Mutating a minibinder against a Burkholderiaceae STAS-like domain

The surface that this binder came to cover was a patch of helix, strand and loop on a STAS-like domain-containing protein from Burkholderiaceae. It offered a mixture of polar, charged and hydrophobic side chains.

The target sequence was: MSAEALILSEVEMVRDDTAHAVTPPKGFYGTRSRAFEFRDQIEHLLDSEAQRIIIEFDGVSATQSFIDELLGVLIVHRGAETVRRLVFKGCSDDLKAIIGFVLNDRIEQLEDANAMRSRH

The 70-residue minibinder started as: PPGLSRKQLHKLAIQLLKEQMGVSQEEAERLAQEILRGNPQQLPEGSPKAEQILRKYVRELAEERARARQ

The predicted pose of the binder on its target:
């Protein structure tokens, strides 16, 4: 199952008991440094008892560099299973494509690295 | 007219970095490669979007550097 399809299939679990959201202000996010503040917010929620973290992308456009620093680096450091705790809302079609590409690329990277380490 | 080729985007990135950030040609070339390497799938050749995204990216980077020098 692709990372994009997995992310979308989990949207139905976002109800009144979803506790926490990260909401970047509307606008364009180009550089990697723009992601640090929001990645810190996501990581604090991941360290809490929150079961789902909503990232609200309504009105947000971004580059692949920004999305990779926000989400790609996050899953490289914390593991691919972290994606199951994330819910992406309000994404444009362009942003969905960027998120899907970044997540798929980094998950494949992790799977390749783990497979090689397991053979030693 | 149509958008830029990959080679033209690289040249444009170098020019923008030198113009907006005052970096050397060598530093501009390194930064341009990092920008294009980080966004290869989102900067299709021949698309006006790619040029627009590149200009916004460099402007944002220049603003970040200017704030850091204060």
């Amino acid at each position: 199952m692709s990372a994009e399809a997995l992310i979308l299939s989990e949207v139905e679990m976002v109800r009144d008991d979803t506790a926490h959201a990260v909401t970047p202000p509307k606008g364009f996010y180009g550089t990697r440094s723009r992601a640090f503040e929001f990645r810190d917010q996501i990581e604090h929620l991941l360290d809490s008892e929150a079961q789902r973290i909503i990232i609200e992308f309504d009105g947000v456009s971004a580059t692949q560099s920004f999305i990779d620093e926000l989400l790609g680096v996050l899953i490289v450091h914390r593991g691919a299973e972290t994606v199951r705790r994330l819910v992406f809302k309000g994404c444009s079609d362009d942003l969905k494509a960027i998120i899907g590409f970044v997540l798929n690329d980094r998950i494949e990277q992790l799977e390749d690295a783990n497979a090689m380490r397991s053979r030693h | 007219p149509p958008g830029l080729s990959r080679k033209q985007l690289h040249k444009l990135a170098i020019q923008l970095l030198k113009e907006q950030m005052g970096v050397s040609q060598e530093e501009a070339e390194r930064l341009a490669q990092e920008i294009l390497r980080g966004n290869p799938q989102q900067l299709p050749e021949g698309s006006p979007k790619a040029e627009q995204i590149l200009r916004k990216y460099v402007r944002e980077l220049a603003e970040e550097r200017a704030r850091a020098r204060q």

One stretch of the target patch ran from strand residues F28 and Y29, through loop residues G30 and T31, to helical S33 and R34. Another ran from A62 in a strand, through T63 in a loop, to helical Q64 and S65. Helical D94, A97, I98 and F101 completed the site. All structures and binding outcomes here came from computation rather than experiment. Each step mutated the parent sequence, meaning the best design so far, and was compared with it.

The first step was Y57N, in helix 3 of the binder. The starting design could not be placed reliably on the target, so Y57 had no assignable contacts. Bearing the Y57N substitution, the binder was predicted to bind the target less strongly. Its placement was also uncertain, so contacts could not explain the loss, and the mutation was dropped.

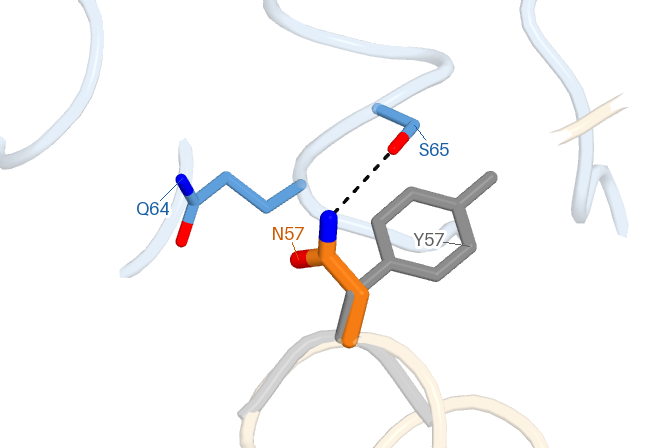
Binder mutation Y57N is shown with target Q64 and S65, with the old side chain gray, the new one orange and target residues blue. Dashes in these pictures mark polar contacts in a single prediction; the text goes by what most predictions agree on, which may be fewer bonds.

The next step combined G38A in binder helix 2 with E60Q and E64D in helix 3, again without known starting contacts. Together these mutations were predicted to favor binding strongly, and the variant became the parent sequence. The binder now had a defined position. Its Q60 hydrogen-bonded to the backbone of target F28 and G30 and lay against F28 and R34. Its D64 hydrogen-bonded to target T31 and S33 and formed a salt bridge with R34, while A38 only grazed target Q64 and S65. The polar network suggested an explanation, although no mutation could be credited individually.

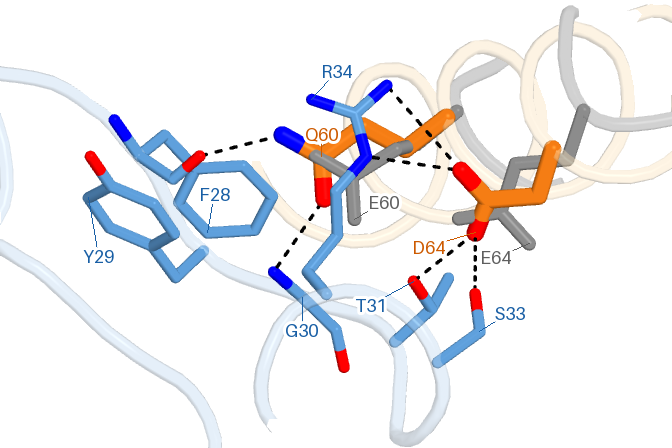
Binder mutations E60Q and E64D are shown with target F28, G30, T31, S33 and R34.

Q41D, Q60R and D64E came next. Binder Q41, in a loop, had brushed target A97 and I98, while Q60 and D64 had bonded to the target stretch from F28 to R34. If these mutations were applied, binding was expected to go down sharply. No reliable complex emerged, and they were discarded. An arginine near target R34 might have been repelled, but its effect was not isolated.

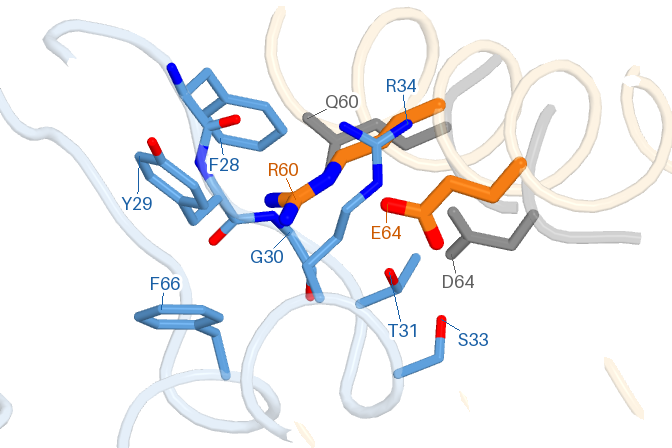
Binder mutations Q60R and D64E are shown with target F28, G30, T31, S33 and R34.

Q60W then replaced only the binder glutamine that bonded to the backbone of target F28 and G30. In the prediction, this variant engaged the target far less strongly than the parent sequence did, and it was set aside with no clear binding position. The bulky indole probably could not reproduce the hydrogen bonding of a slender amide, which both donates and accepts.

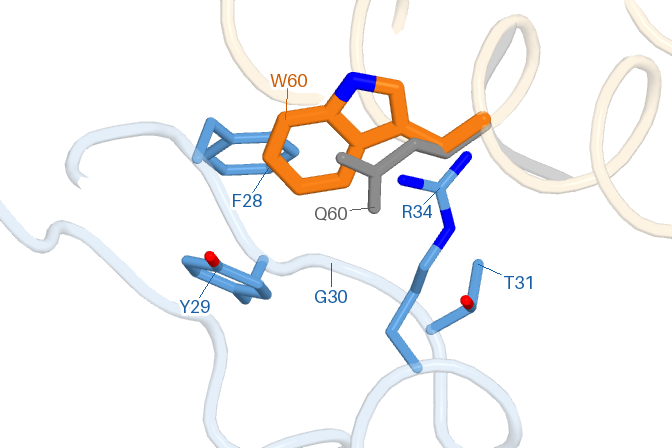
Binder mutation Q60W is shown with target F28, G30 and R34.

The following step made N39D, K56Q and Q60E. Binder loop residue N39 had hydrogen-bonded to the backbone of target Q64 and S65 and to the S65 side chain. In helix 3, K56 had rested on target F28 and Q60 had held the nearby backbone. The variant was expected to bind far less tightly than the parent sequence, which was retained. It could not be placed with confidence. Turning amides into carboxylates removed hydrogen-bond donors, and every mutation made the binder more negative, so either effect could have contributed.

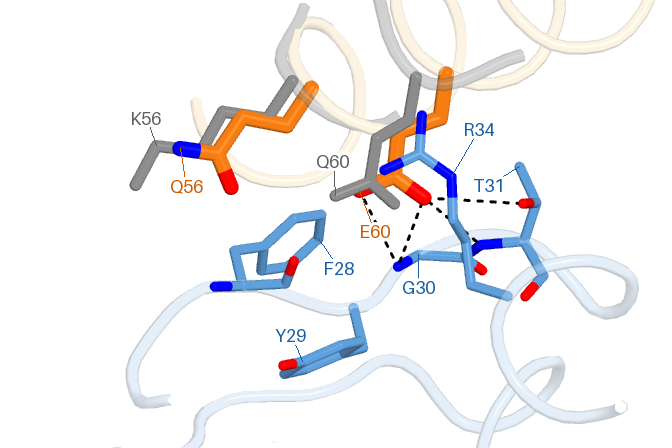
Binder mutations Q60E and K56Q are shown with target F28, G30 and R34.

Y57H changed the binder tyrosine that now lay against target G30 and T31. Here Y57H lowered predicted binding greatly, left the complex undefined, and was rejected. Glycine leaves the backbone accessible to a flat ring, and the smaller, more polar histidine probably covered that surface less well.

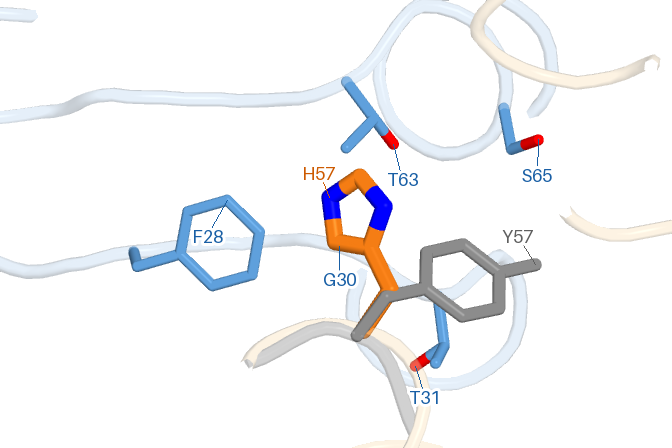
Binder mutation Y57H is shown with target F28, G30 and T31.

Q60N shortened the binder side chain that reached the backbone of target F28 and G30. Bearing this substitution, the binder was predicted to bind much less strongly, so glutamine stayed. No dependable contacts could be assigned. Since asparagine kept the amide and lacked just one methylene, the result suggested that reach mattered as well as chemistry.

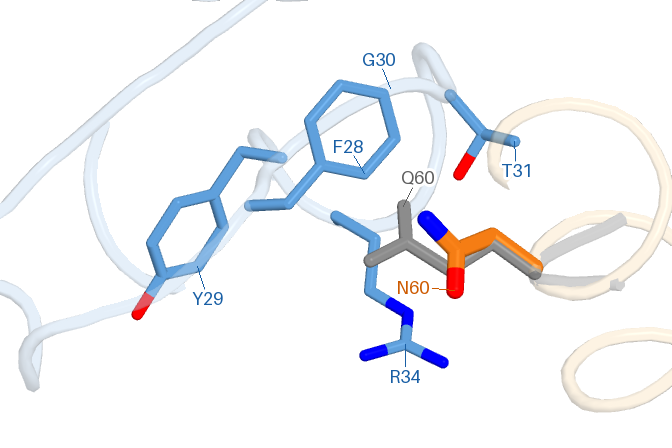
Binder mutation Q60N is shown with target F28, G30 and R34.

N39Y, K56Y and Q60G were then made together. Binder N39 had bonded to target Q64 and S65, while K56 and Q60 had both touched target F28. These mutations within the binding region were computed to disfavor binding heavily and were not kept. The binder had no settled position. Removing the glutamine side chain and crowding the site with tyrosines were both plausible causes.

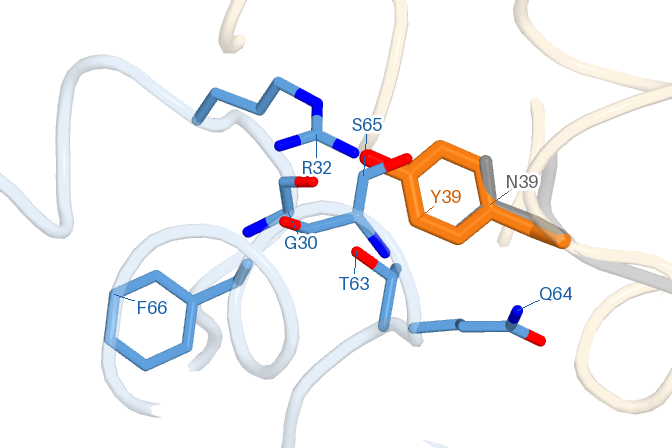
Binder mutation N39Y is shown with target T63, Q64 and S65.

Q42T altered a binder loop residue that had leaned on target T63 and I98 and hydrogen-bonded to the backbone of Q64. With Q42T applied, predicted binding went up substantially, and it joined the parent sequence. T42 still touched T63 and I98, though without that hydrogen bond. Binder P40 and Q41 now settled against target Q64, and the Q41 backbone hydrogen-bonded to it, while binder Q60 lost its packing against target F28. The short, branched threonine may have let the whole loop sit closer, a reminder to inspect a mutation's neighbours.

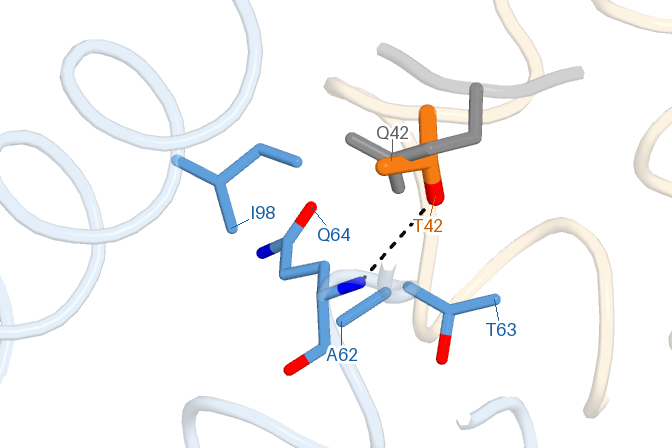
Binder mutation Q42T is shown with target T63, Q64 and I98.

Next came N39E, T42N and K56V. Binder N39 had bonded to target Q64 and S65, T42 had touched target T63 and I98, and K56 had touched target F28. The modelled variant engaged the target far less strongly than the parent sequence did and was dropped. E39 preserved the hydrogen bonds, V56 still met F28, and binder E39 and Y57 gained contact with T63. However, N42 lost I98, and binder P40 and Q41 lost their hold on Q64. A poorer loop fit was a likely cause, though it could not be traced to one mutation.

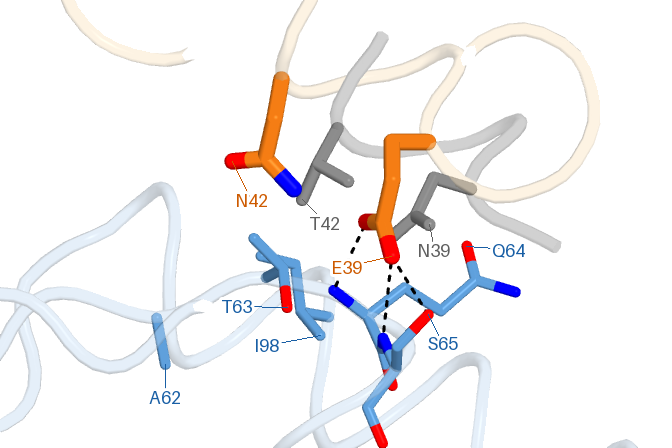
Binder mutations T42N and N39E are shown with target T63, Q64, S65 and I98.

Y57K exchanged the binder ring over target G30 and T31 for a flexible, charged chain. The variant was expected to bind much less tightly than the parent sequence and was discarded. Its position on the target was unresolved, possibly because lysine offered no flat face to the target loop.

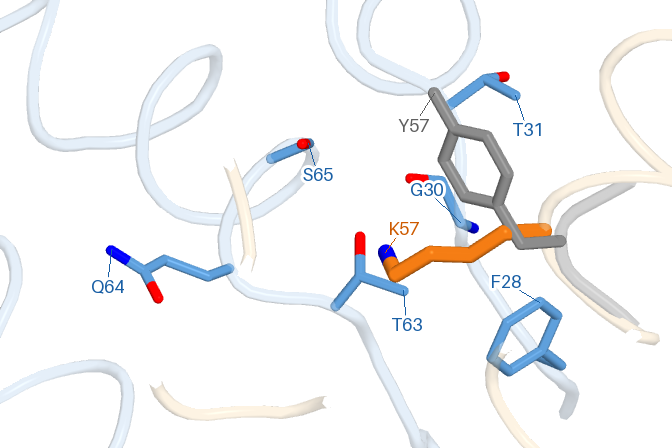
Binder mutation Y57K is shown with target G30, T31 and T63.

Y57N was then repeated, this time in a binder whose tyrosine rested on target G30 and T31. Here Y57N lowered computed binding steeply, and tyrosine was retained. The binder adopted a different placement, with N57 against target F28. As with histidine and lysine, this suggested that the large ring helped to seat the helix.

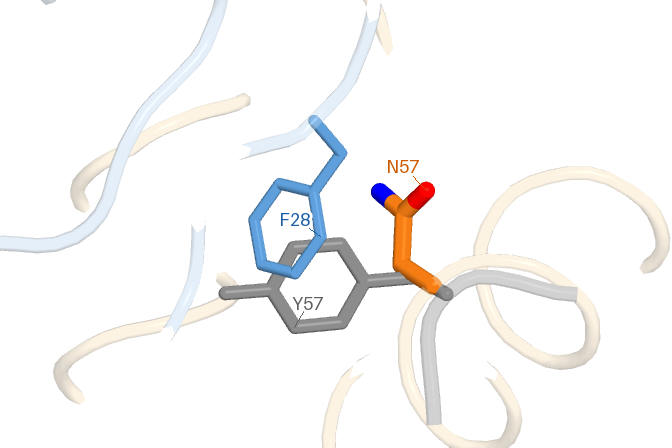
Binder mutation Y57N is shown with target F28.

D64S removed the binder carboxylate that bonded to target T31 and S33 and paired with R34. Bearing D64S, the binder was predicted to bind far less strongly, and the parent sequence stood. No trustworthy arrangement was found. Serine could still offer a hydrogen bond, but presumably lacked the charge and reach to replace aspartate.

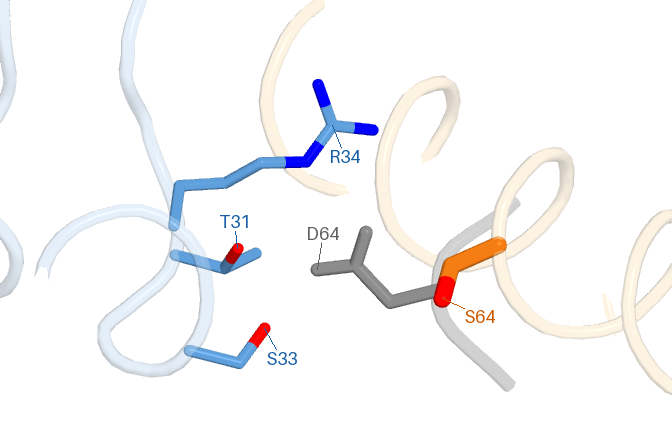
Binder mutation D64S is shown with target T31, S33 and R34.

I53E put a charge where an isoleucine in binder helix 3 had pressed against target F28. This mutation within the binding region was predicted to disfavor binding and was not carried forward. E53 hardly reached F28, and binder T42 lost target I98, although binder Q60 regained its packing against F28. A carboxylate was probably a poor partner for the nonpolar ring.

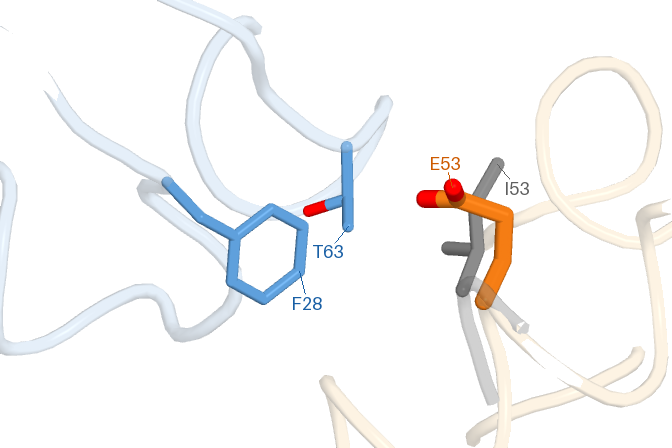
Binder mutation I53E is shown with target F28 and T63.

T42Q, K49Q and D64E followed. Binder T42 had touched target T63 and I98, K49 in helix 3 had formed a salt bridge with target D94, and D64 had held target T31, S33 and R34. If these were applied, binding was expected to fall a long way, so none was kept. Q42 retained the packing and bonded to the T63 backbone, and E64 kept the aspartate's partners. Q49, however, made no lasting contact, and binder Q60 lost its packing on target T31 and a hydrogen bond to that residue's backbone. The missing salt bridge and the reversal of Q42T could both have mattered, as could the longer acid.

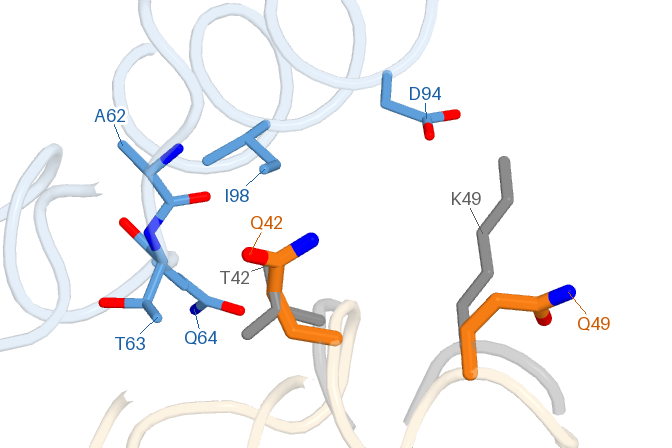
Binder mutations T42Q and K49Q are shown with target T63, D94 and I98.

Q41M changed a binder loop residue that had lain against target Q64 and F101 and bonded to Q64 through its own backbone. The Q41M variant was predicted to engage the target more strongly than the parent sequence did, and it took over that role. M41 kept those contacts and added target A97 and I98. Its flexible, nonpolar chain probably suited this hydrophobic helix face better than an amide had.

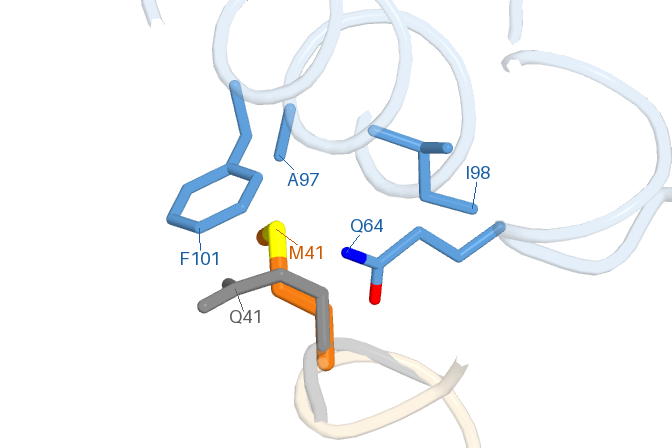
Binder mutation Q41M is shown with target Q64, A97, I98 and F101.

K49R, I53V and E63K were made together in binder helix 3. K49 had paired with target D94, I53 had touched target F28, and E63 had formed a salt bridge with target R34. The variant was expected to bind far less tightly than the parent sequence and was rejected. It had no reliable placement. Charge reversal beside R34 was a plausible cause, but the more conservative mutations could not be excluded.

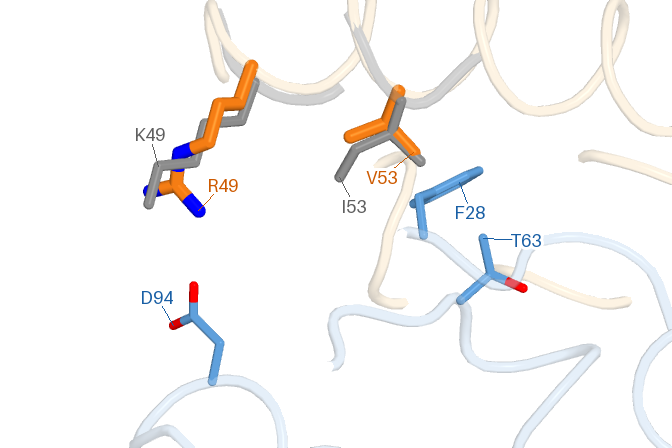
Binder mutations K49R and I53V are shown with target F28, T63 and D94.

The best design overall carried G38A, Q41M, Q42T, E60Q and E64D. It had a confidently modelled interface and was predicted to bind far better than the start.

Its sequence was: PPGLSRKQLHKLAIQLLKEQMGVSQEEAERLAQEILRANPMTLPEGSPKAEQILRKYVRQLAEDRARARQ

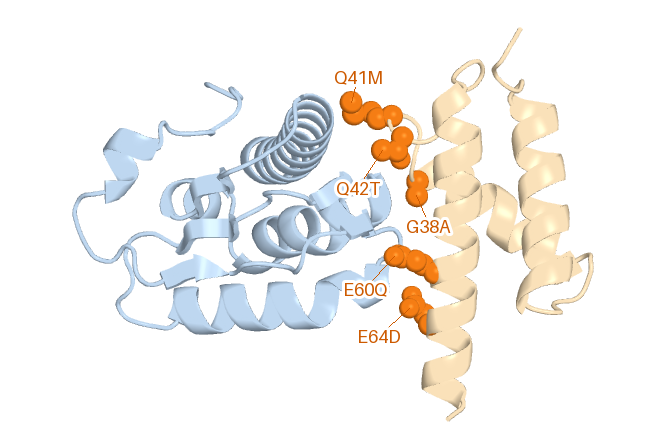
The final complex is shown with the target pale blue, the binder pale orange and side chains that differ from the start as orange spheres.

The predictions favored a binder that held this target with a loop and one helix. In the binder loop, N39 hydrogen-bonded to target Q64 and S65 and P40 rested on Q64, although neither was tested alone. Position 41 did better with nonpolar methionine against target A97, I98 and F101. Position 42 did better with compact threonine than with glutamine against target T63 and I98, and in the final model it also bonded to the Q64 backbone.

Along binder helix 3, the predictions favored a hydrophobic residue at 53 against target F28, tyrosine at 57 over target G30 and T31, glutamine at 60 reaching the target backbone, and aspartate at 64 meeting target T31, S33 and R34. Binder K49 and E63 complemented target D94 and R34, though they were only changed alongside other mutations. The changes to avoid, according to the predictions, were an acid at 53, a smaller polar or charged residue at 57, a shorter or much bulkier side chain at 60, and loss of the carboxylate at 64.